# Fitting a helical minibinder to an Actinomycetes ferredoxin

This site on an Actinomycetes ferredoxin mixes greasy methionine, leucine and aromatic side chains with charged groups and exposed loop backbone. A binder has to cover the nonpolar surface without stranding polar groups that would otherwise bond to water.

Target sequence: MPTARRVIEDAGESTEELFTGVWEQRNWRNVPGPFYAGETDSMALGRMDAPDHIAYDDDLGGGFGSEFVYRQPVDAHQTENLVSGCRLELYRGYHWDGDDHWTVEAVRDWWRDRARVREWAVAIAADWGADAHPHWGYNADPVYLPHYHDAARGHRDFVAYIDDGLEGYLRGYLFWLEQRREPRDGEALPRLRGRTERSVSVPFRGRPSPW

Starting 65-residue binder: DIEELIKDYKKEKGDEDEDILKELKELYDKTNPKTKKKIEQVIIFFKKDKPSKEEVEEVVKRLKQ

Predicted structure:
Amino acid sequence: MPTARRVIEDAGESTEELFTGVWEQRNWRNVPGPFYAGETDSMALGRMDAPDHIAYDDDLGGGFGSEFVYRQPVDAHQTENLVSGCRLELYRGYHWDGDDHWTVEAVRDWWRDRARVREWAVAIAADWGADAHPHWGYNADPVYLPHYHDAARGHRDFVAYIDDGLEGYLRGYLFWLEQRREPRDGEALPRLRGRTERSVSVPFRGRPSPW
Amino acid sequence: DIEELIKDYKKEKGDEDEDILKELKELYDKTNPKTKKKIEQVIIFFKKDKPSKEEVEEVVKRLKQ
């Protein structure tokens, strides 16, 4: 997206040099869009500047894991906030070239698989929202509780976004990936579902679903 | 409170990191409330050896920018 490039270029060469993330190392939880996190540190600083955009995984097994982008920025202000959070990440694990990597198929695949990340986010929000948890290992010190509770707010915000708003964003992102421009008033946005996808309210299927 | 965090740090880890703690305190005293909170978190995590000293030094550089 042009906004990401403009904000990064305006931030200067020292900021631009920090965006060395590798597409193949991207966190599977990153929402499709220009920004993504690859391998990151676990200092939990990114949410302090970008709480609406950055969340933390639990893949390290002892508490805070890597960072990921759960909500893409949609204007310059949000982009500046996300860039500010990304600058604090010690391994330079973010990049903003997602528009060169995402395809329509990949976005639709991510959306189709969204129940997996949603189920994870619900579970981790409950776990990190608790007053204590034996799985935190060396991070079990009570001094971390407020930080885990803040992170859990991020996971709850992610769940809420998956349930409301993310579809609209991704349809707009598909349009951008295909047309490389903003839609005009009244233009139809691409659908995320394939040709014949059964509704999410169907608890069982007995036949193939083409797409 | 930065003074209490530094006191707690030294109680647990001694005085060997006085140079970086002084640098964090100096930045803390000159900066805005949002950056103050980041510095507090850095000290808390550093006390528990989450980042290395070198990683803390790098964070300080980025916070000054």

All structures and outcomes here come from computer prediction, and none has experimental confirmation. Mutations are always in the binder, and each design is compared with the parent, the best design so far.

## Lys34 to Gly, Lys50 to Ile, Arg62 to Glu

Honestly, this mutant looks like a big step backward in the prediction, with no reliable bound arrangement. In the parent, Lys34 pairs with target Asp49, Arg62 hydrogen-bonds to the target backbone at Arg87, Glu89 and Leu90, and Lys50 has no steady partner. Glycine and glutamate cannot supply those bonds, which may explain the loss.

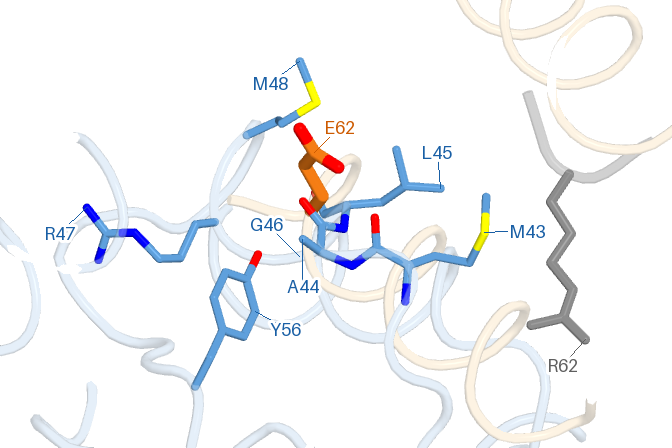
Arg62 to Glu overlaid on the parent's pose, with the old side chain gray, the new one orange and target residues, including Met43 to Met48, blue. Only one of the repeated predictions is pictured each time, with dashes for its possible hydrogen bonds; the text goes by what most predictions agree on, which may be fewer bonds.

## Lys38 to Arg, Phe45 to Leu

Predicted affinity following these mutations turns out lower. Arg38 keeps the salt bridge to target Asp49 but loses the packing on Met48 and Leu88. Phe45 lies among target Met43, Ala44, Phe64, Tyr144 and His147, whereas the smaller leucine reaches just Ala44, Leu45 and His147. Either loss could matter.

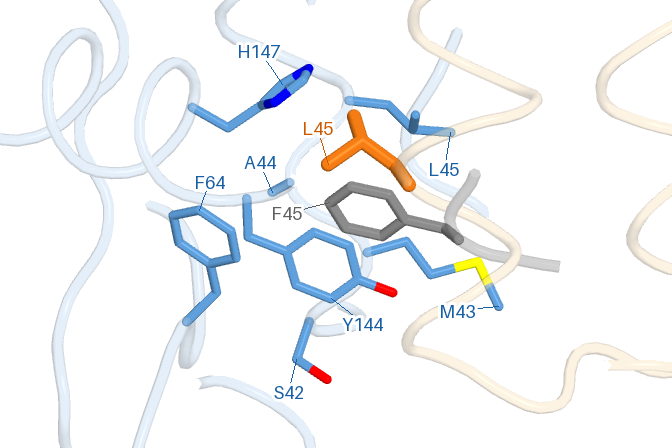
Phe45 to Leu, with target Met43, Ala44, Phe64, Tyr144 and His147.

## Lys48 to Ile, Pro51 to Phe, Glu55 to Val

These mutations sharply weaken predicted binding, and the binder cannot be placed with confidence. Isoleucine cannot form Lys48's salt bridge with target Asp141, Pro51's loop must accommodate a bulky ring, and valine shortens the side chain resting on target Leu90. Their effects cannot be separated.

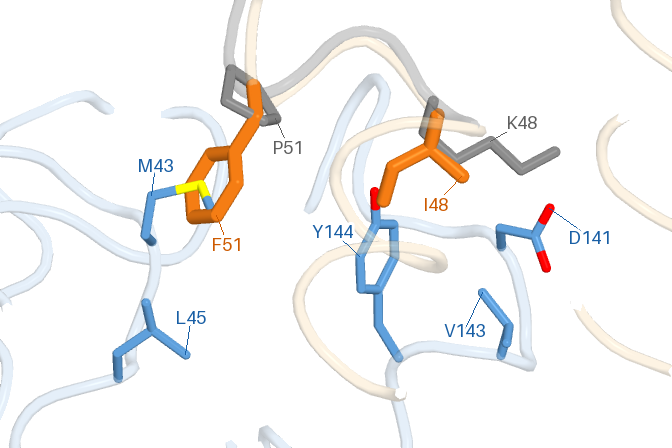
Lys48 to Ile and Pro51 to Phe overlaid on the parent's pose, with target Met43, Asp141 and Tyr144.

## Phe45 to Leu, Glu58 to Trp

After these mutations, the binder is expected to bind much more loosely. Trp58, on helix 4, adds target Leu18 and Arg92 to the existing Leu90 contact, but the leucine at 45 touches only Ala44. The added surface apparently cannot make up for losses along helix 3.

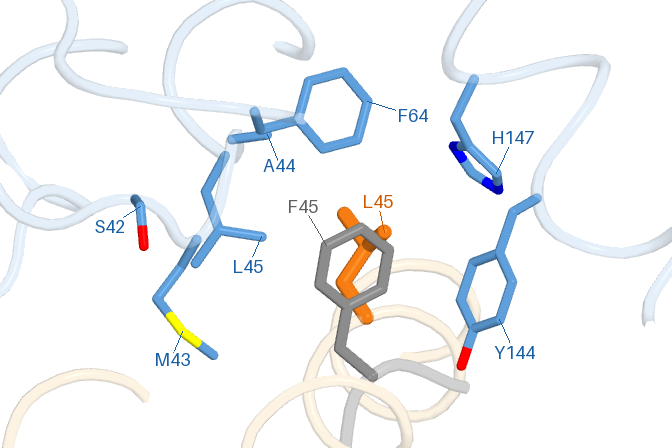
Phe45 to Leu, with target Ala44, Phe64, Tyr144 and His147.

## Gln41 to Ile, Phe45 to Lys, Lys48 to Leu

According to the prediction, these mutations make the binder worse at holding the target. Ile41 cannot make glutamine's hydrogen bonds to target His147 and the Met43 and Ala44 backbone. Lys45 bonds to target Ser42's backbone but abandons the aromatic cluster, while Leu48 trades the Asp141 salt bridge for packing on target Tyr138.

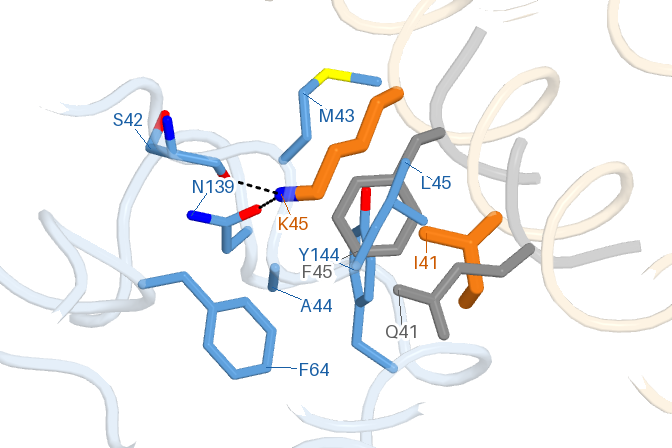
Phe45 to Lys and Gln41 to Ile, with target Ser42, Met43, Ala44 and Leu45.

## Gln41 to His, Ile44 to Leu

This mutant looks like an improvement in the prediction and becomes the parent. His41 preserves the backbone hydrogen bonds to target Met43 and Ala44 and adds packing on Ala44. Where Ile44 touches only target Val143, Leu44 also reaches Tyr144 and His147, and its backbone bonds to Tyr144. Both mutations plausibly improve the fit on helix 3.

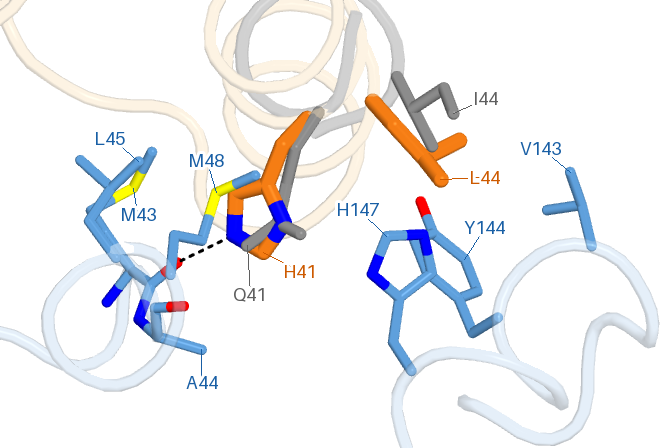
Gln41 to His and Ile44 to Leu, with target Met43, Ala44, Val143, Tyr144 and His147.

## His41 to Phe, Lys48 to Tyr

Modelled affinity following this pair is lower. Tyr48 gains target Tyr138 and a hydrogen bond to Asp141. Phe41 packs much as histidine does, but its ring has no nitrogen to bond with the target backbone, which may leave those polar groups covered and unsatisfied.

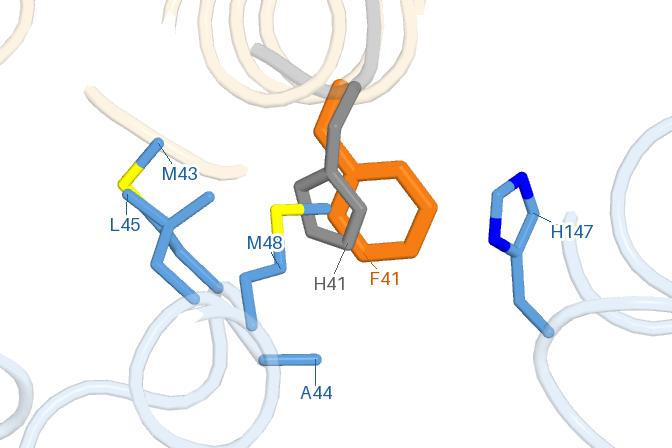
His41 to Phe, with target Met43, Ala44, Leu45, Met48 and His147.

## Leu44 to His, Arg62 to Lys

These mutations greatly weaken computed binding. His44 keeps target Val143 and Tyr144 but loses His147. Lys62 bonds to the backbone of target Arg87 but no longer Glu89. Both still carry a positive charge at 62, so arginine's branched hydrogen-bond donors may matter, though His44 could equally be responsible.

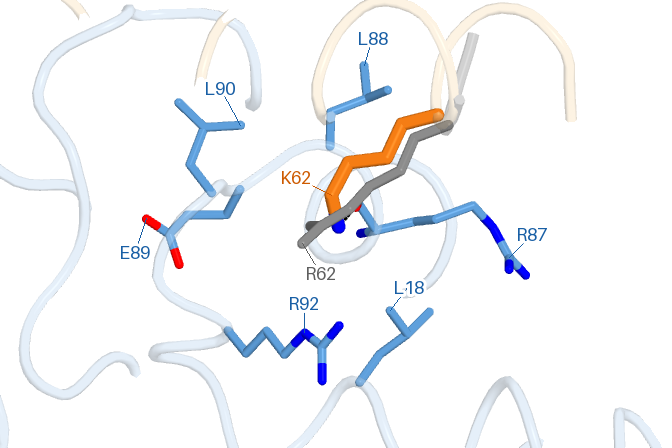
Arg62 to Lys, with target Arg87, Leu88, Glu89 and Leu90.

## Lys37 to Met, His41 to Gln

After these mutations, the binder is predicted to bind more loosely. Position 37 only grazes target Met48 either way. Gln41 keeps the backbone hydrogen bonds and bonds to target His147, but loses packing on Ala44. That hints at a benefit from histidine's ring, although Met37 clouds the comparison.

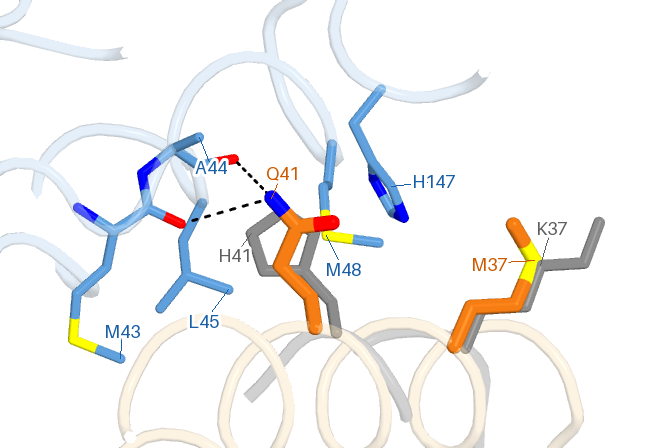
His41 to Gln and Lys37 to Met, with target Ala44, Met48 and His147.

## Lys37 to Ala, Lys48 to Gly, Val59 to Ser

According to the prediction, this trio makes the binder better at holding the target, and it joins His41 and Leu44 in the new parent. Ala37 still grazes target Met48, and Ser59 loosens the contact with target Leu90. Gly48 replaces side-chain packing on target Tyr144 with a backbone hydrogen bond, while binder Lys50 settles against target Ser42 and Tyr138. Trimming position 48 may let the following loop approach, but no design isolates this.

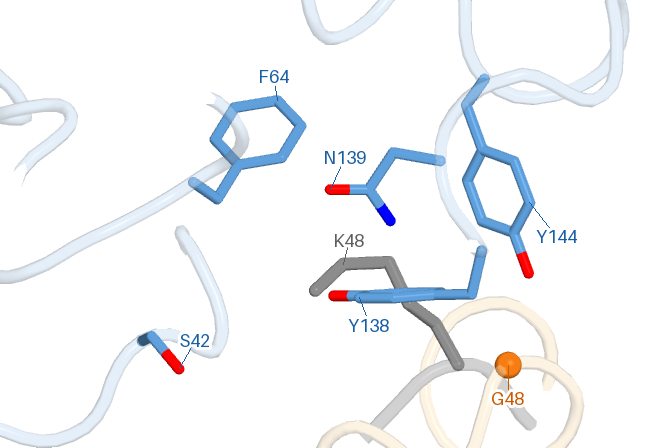
Lys48 to Gly, with target Ser42, Phe64, Tyr138 and Tyr144.

## Lys38 to Arg, Leu44 to Met, Lys50 to Pro

Honestly, this mutant looks like a major step backward, with no dependable predicted complex. The parent's Lys38 packs on target Met48 and Leu88, Leu44 covers Val143, and Lys50 now bonds to Ser42 and the Phe64 backbone. Proline cannot donate those bonds and constrains the loop, though any of these mutations could contribute.

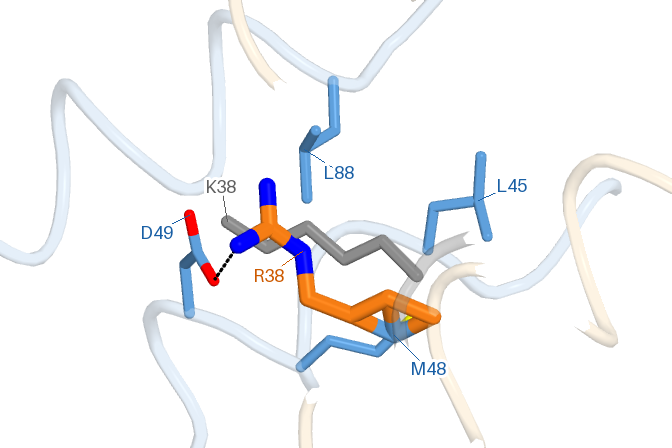
Lys38 to Arg, with target Leu45, Met48, Asp49 and Leu88.

## Lys50 to Phe, Glu55 to Gln

Computed affinity following these mutations turns out lower. Phe50 packs on target Phe64, Asn139 and Tyr144, and its backbone bonds to Ser42, but lysine's bond to the Phe64 backbone disappears. Gln55 keeps the hydrogen bond to target Tyr91 while losing packing on it. Ring contacts may be a poor exchange for lysine's polar tip.

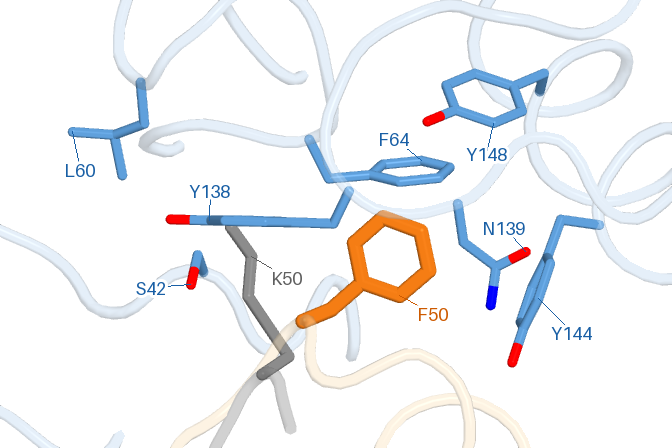
Lys50 to Phe, with target Ser42, Phe64, Asn139 and Tyr144.

## Lys38 to His, Phe45 to Met, Lys50 to Arg

These mutations severely weaken predicted binding. His38 keeps its packing but reduces the salt bridge with target Asp49 to a hydrogen bond. Met45 retains only target Phe64, and Arg50 bonds to Tyr138 instead of Ser42 and the Phe64 backbone. Similar greasiness or charge apparently does not guarantee a similar fit.

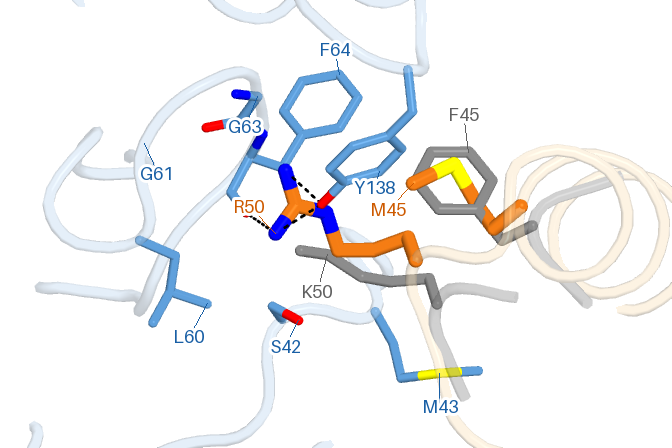
Lys50 to Arg and Phe45 to Met, with target Ser42, Phe64 and Tyr138.

## Lys13 to Leu, Tyr28 to His, Lys50 to Phe

After these mutations, the binder is expected to bind far more loosely. Phe50 lies against target Phe64, Tyr138, Asn139 and Tyr144 without lysine's hydrogen bonds. Positions 13 and 28, on helices 1 and 2, have no steady target contact before or after, so contacts alone may not explain so large a drop.

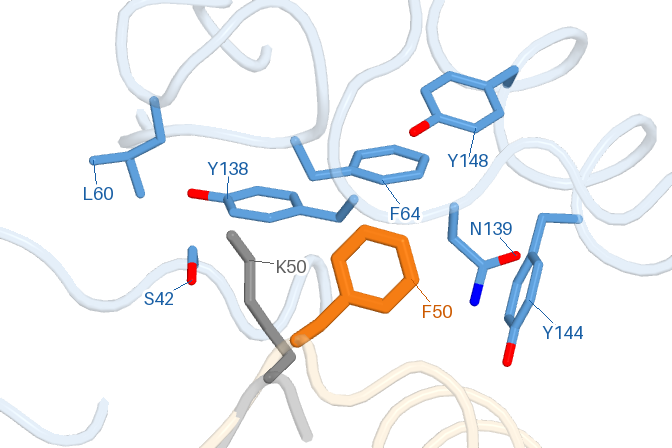
Lys50 to Phe, with target Phe64, Tyr138, Asn139 and Tyr144.

## His41 to Phe, Leu44 to Ile

According to the prediction, this pair makes the binder much worse at holding the target. Phe41 keeps the packing but forfeits the hydrogen bonds to target Met43, Ala44 and, in this parent, His147. Ile44, which branches closer to the backbone than leucine, loses His147, as does binder Phe45.

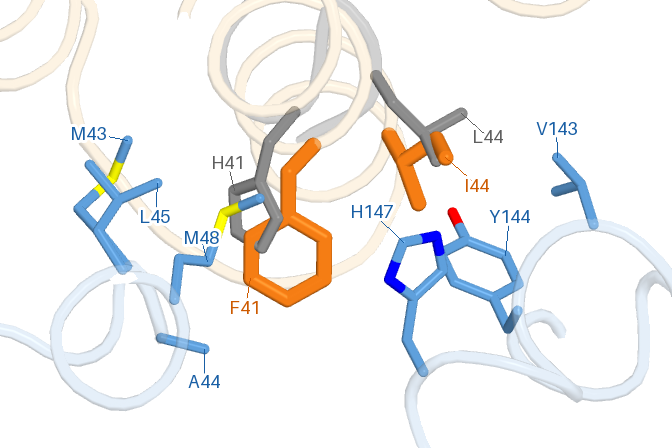
His41 to Phe and Leu44 to Ile, with target Met43, Ala44, Tyr144 and His147.

## Lys47 to Glu, Glu55 to Gln

This mutant looks like a large step backward in the prediction. Gln55 loses its packing on target Leu90 and its hydrogen bond to Tyr91, and several helix 3 contacts slip. Position 47 only brushes target Tyr144 either way. Repulsion from target Asp141 is conceivable, but the contacts do not show it.

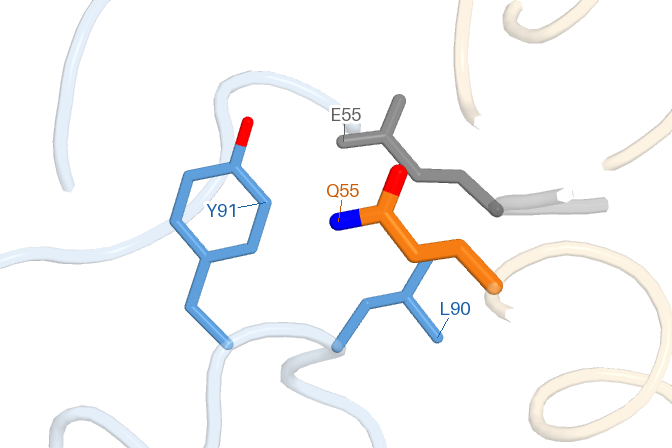
Glu55 to Gln, with target Leu90 and Tyr91.

## Phe45 to Val, Glu58 to Leu

Predicted affinity following these mutations is lower. Leu58 rests on target Leu90 just as glutamate does. Val45 merely grazes target Met43 and leaves the aromatic cluster uncovered, making it the likelier cause.

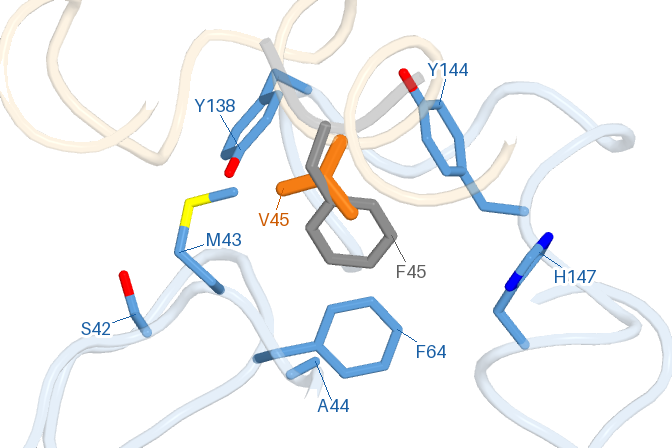
Phe45 to Val, with target Met43, Phe64, Tyr144 and His147.

## Lys38 to His, Phe45 to Tyr

These mutations weaken modelled binding. His38 again offers target Asp49 a hydrogen bond in place of a salt bridge. Tyr45 packs only on target Met43, and binder Lys50 loses its packing on Ser42 and Tyr138. The added hydroxyl may not fit where phenylalanine sits.

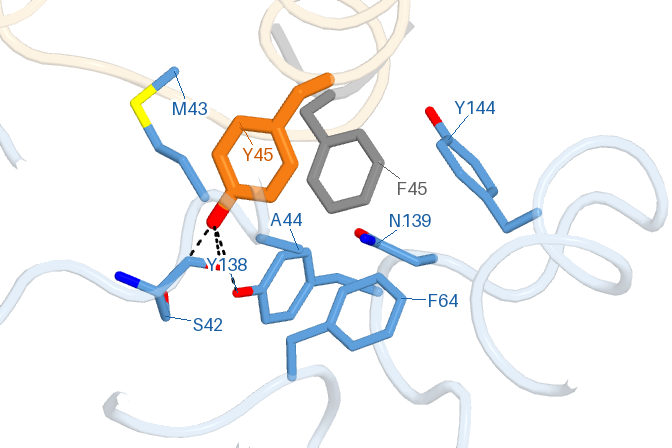
Phe45 to Tyr, with target Met43, Phe64, Tyr138 and Tyr144.

## What this target wants

The best design carries Lys37 to Ala, Gln41 to His, Ile44 to Leu, Lys48 to Gly and Val59 to Ser. It is predicted to bind far better than the start, with a confidently modelled interface.

Final sequence: DIEELIKDYKKEKGDEDEDILKELKELYDKTNPKTKAKIEHVILFFKGDKPSKEEVEESVKRLKQ

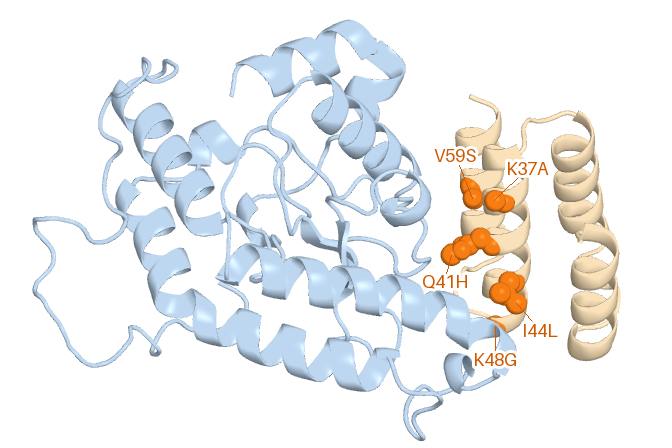
The final complex, with the target pale blue, the binder pale orange and side chains that differ from the start as orange spheres.

Because the mutations come in groups, preferences at single positions are inferences. The predictions favor an interface centered on binder helix 3. His41 combines ring packing with hydrogen bonds to the target's Met43 and Ala44 backbone. Leu44 covers target Val143, Tyr144 and His147, and Phe45 fills the patch between Met43, Phe64 and Tyr144. Every design replacing Phe45 fares worse, even with tyrosine.

Around that core, they favor Lys34 and Lys38 facing target Asp49, glycine at 48 beside target Tyr144, and Lys50 bonding to target Ser42 and the Phe64 backbone. Small residues are tolerated at 37 and 59. On helix 4, they favor Glu55 at target Tyr91 and Arg62 along the target backbone from Arg87 to Leu90.

The swaps to avoid, on these predictions, put purely nonpolar side chains at the hydrogen-bonding positions 41 and 50, or exchange Leu44, Phe45 or Arg62 for a lookalike with a different reach.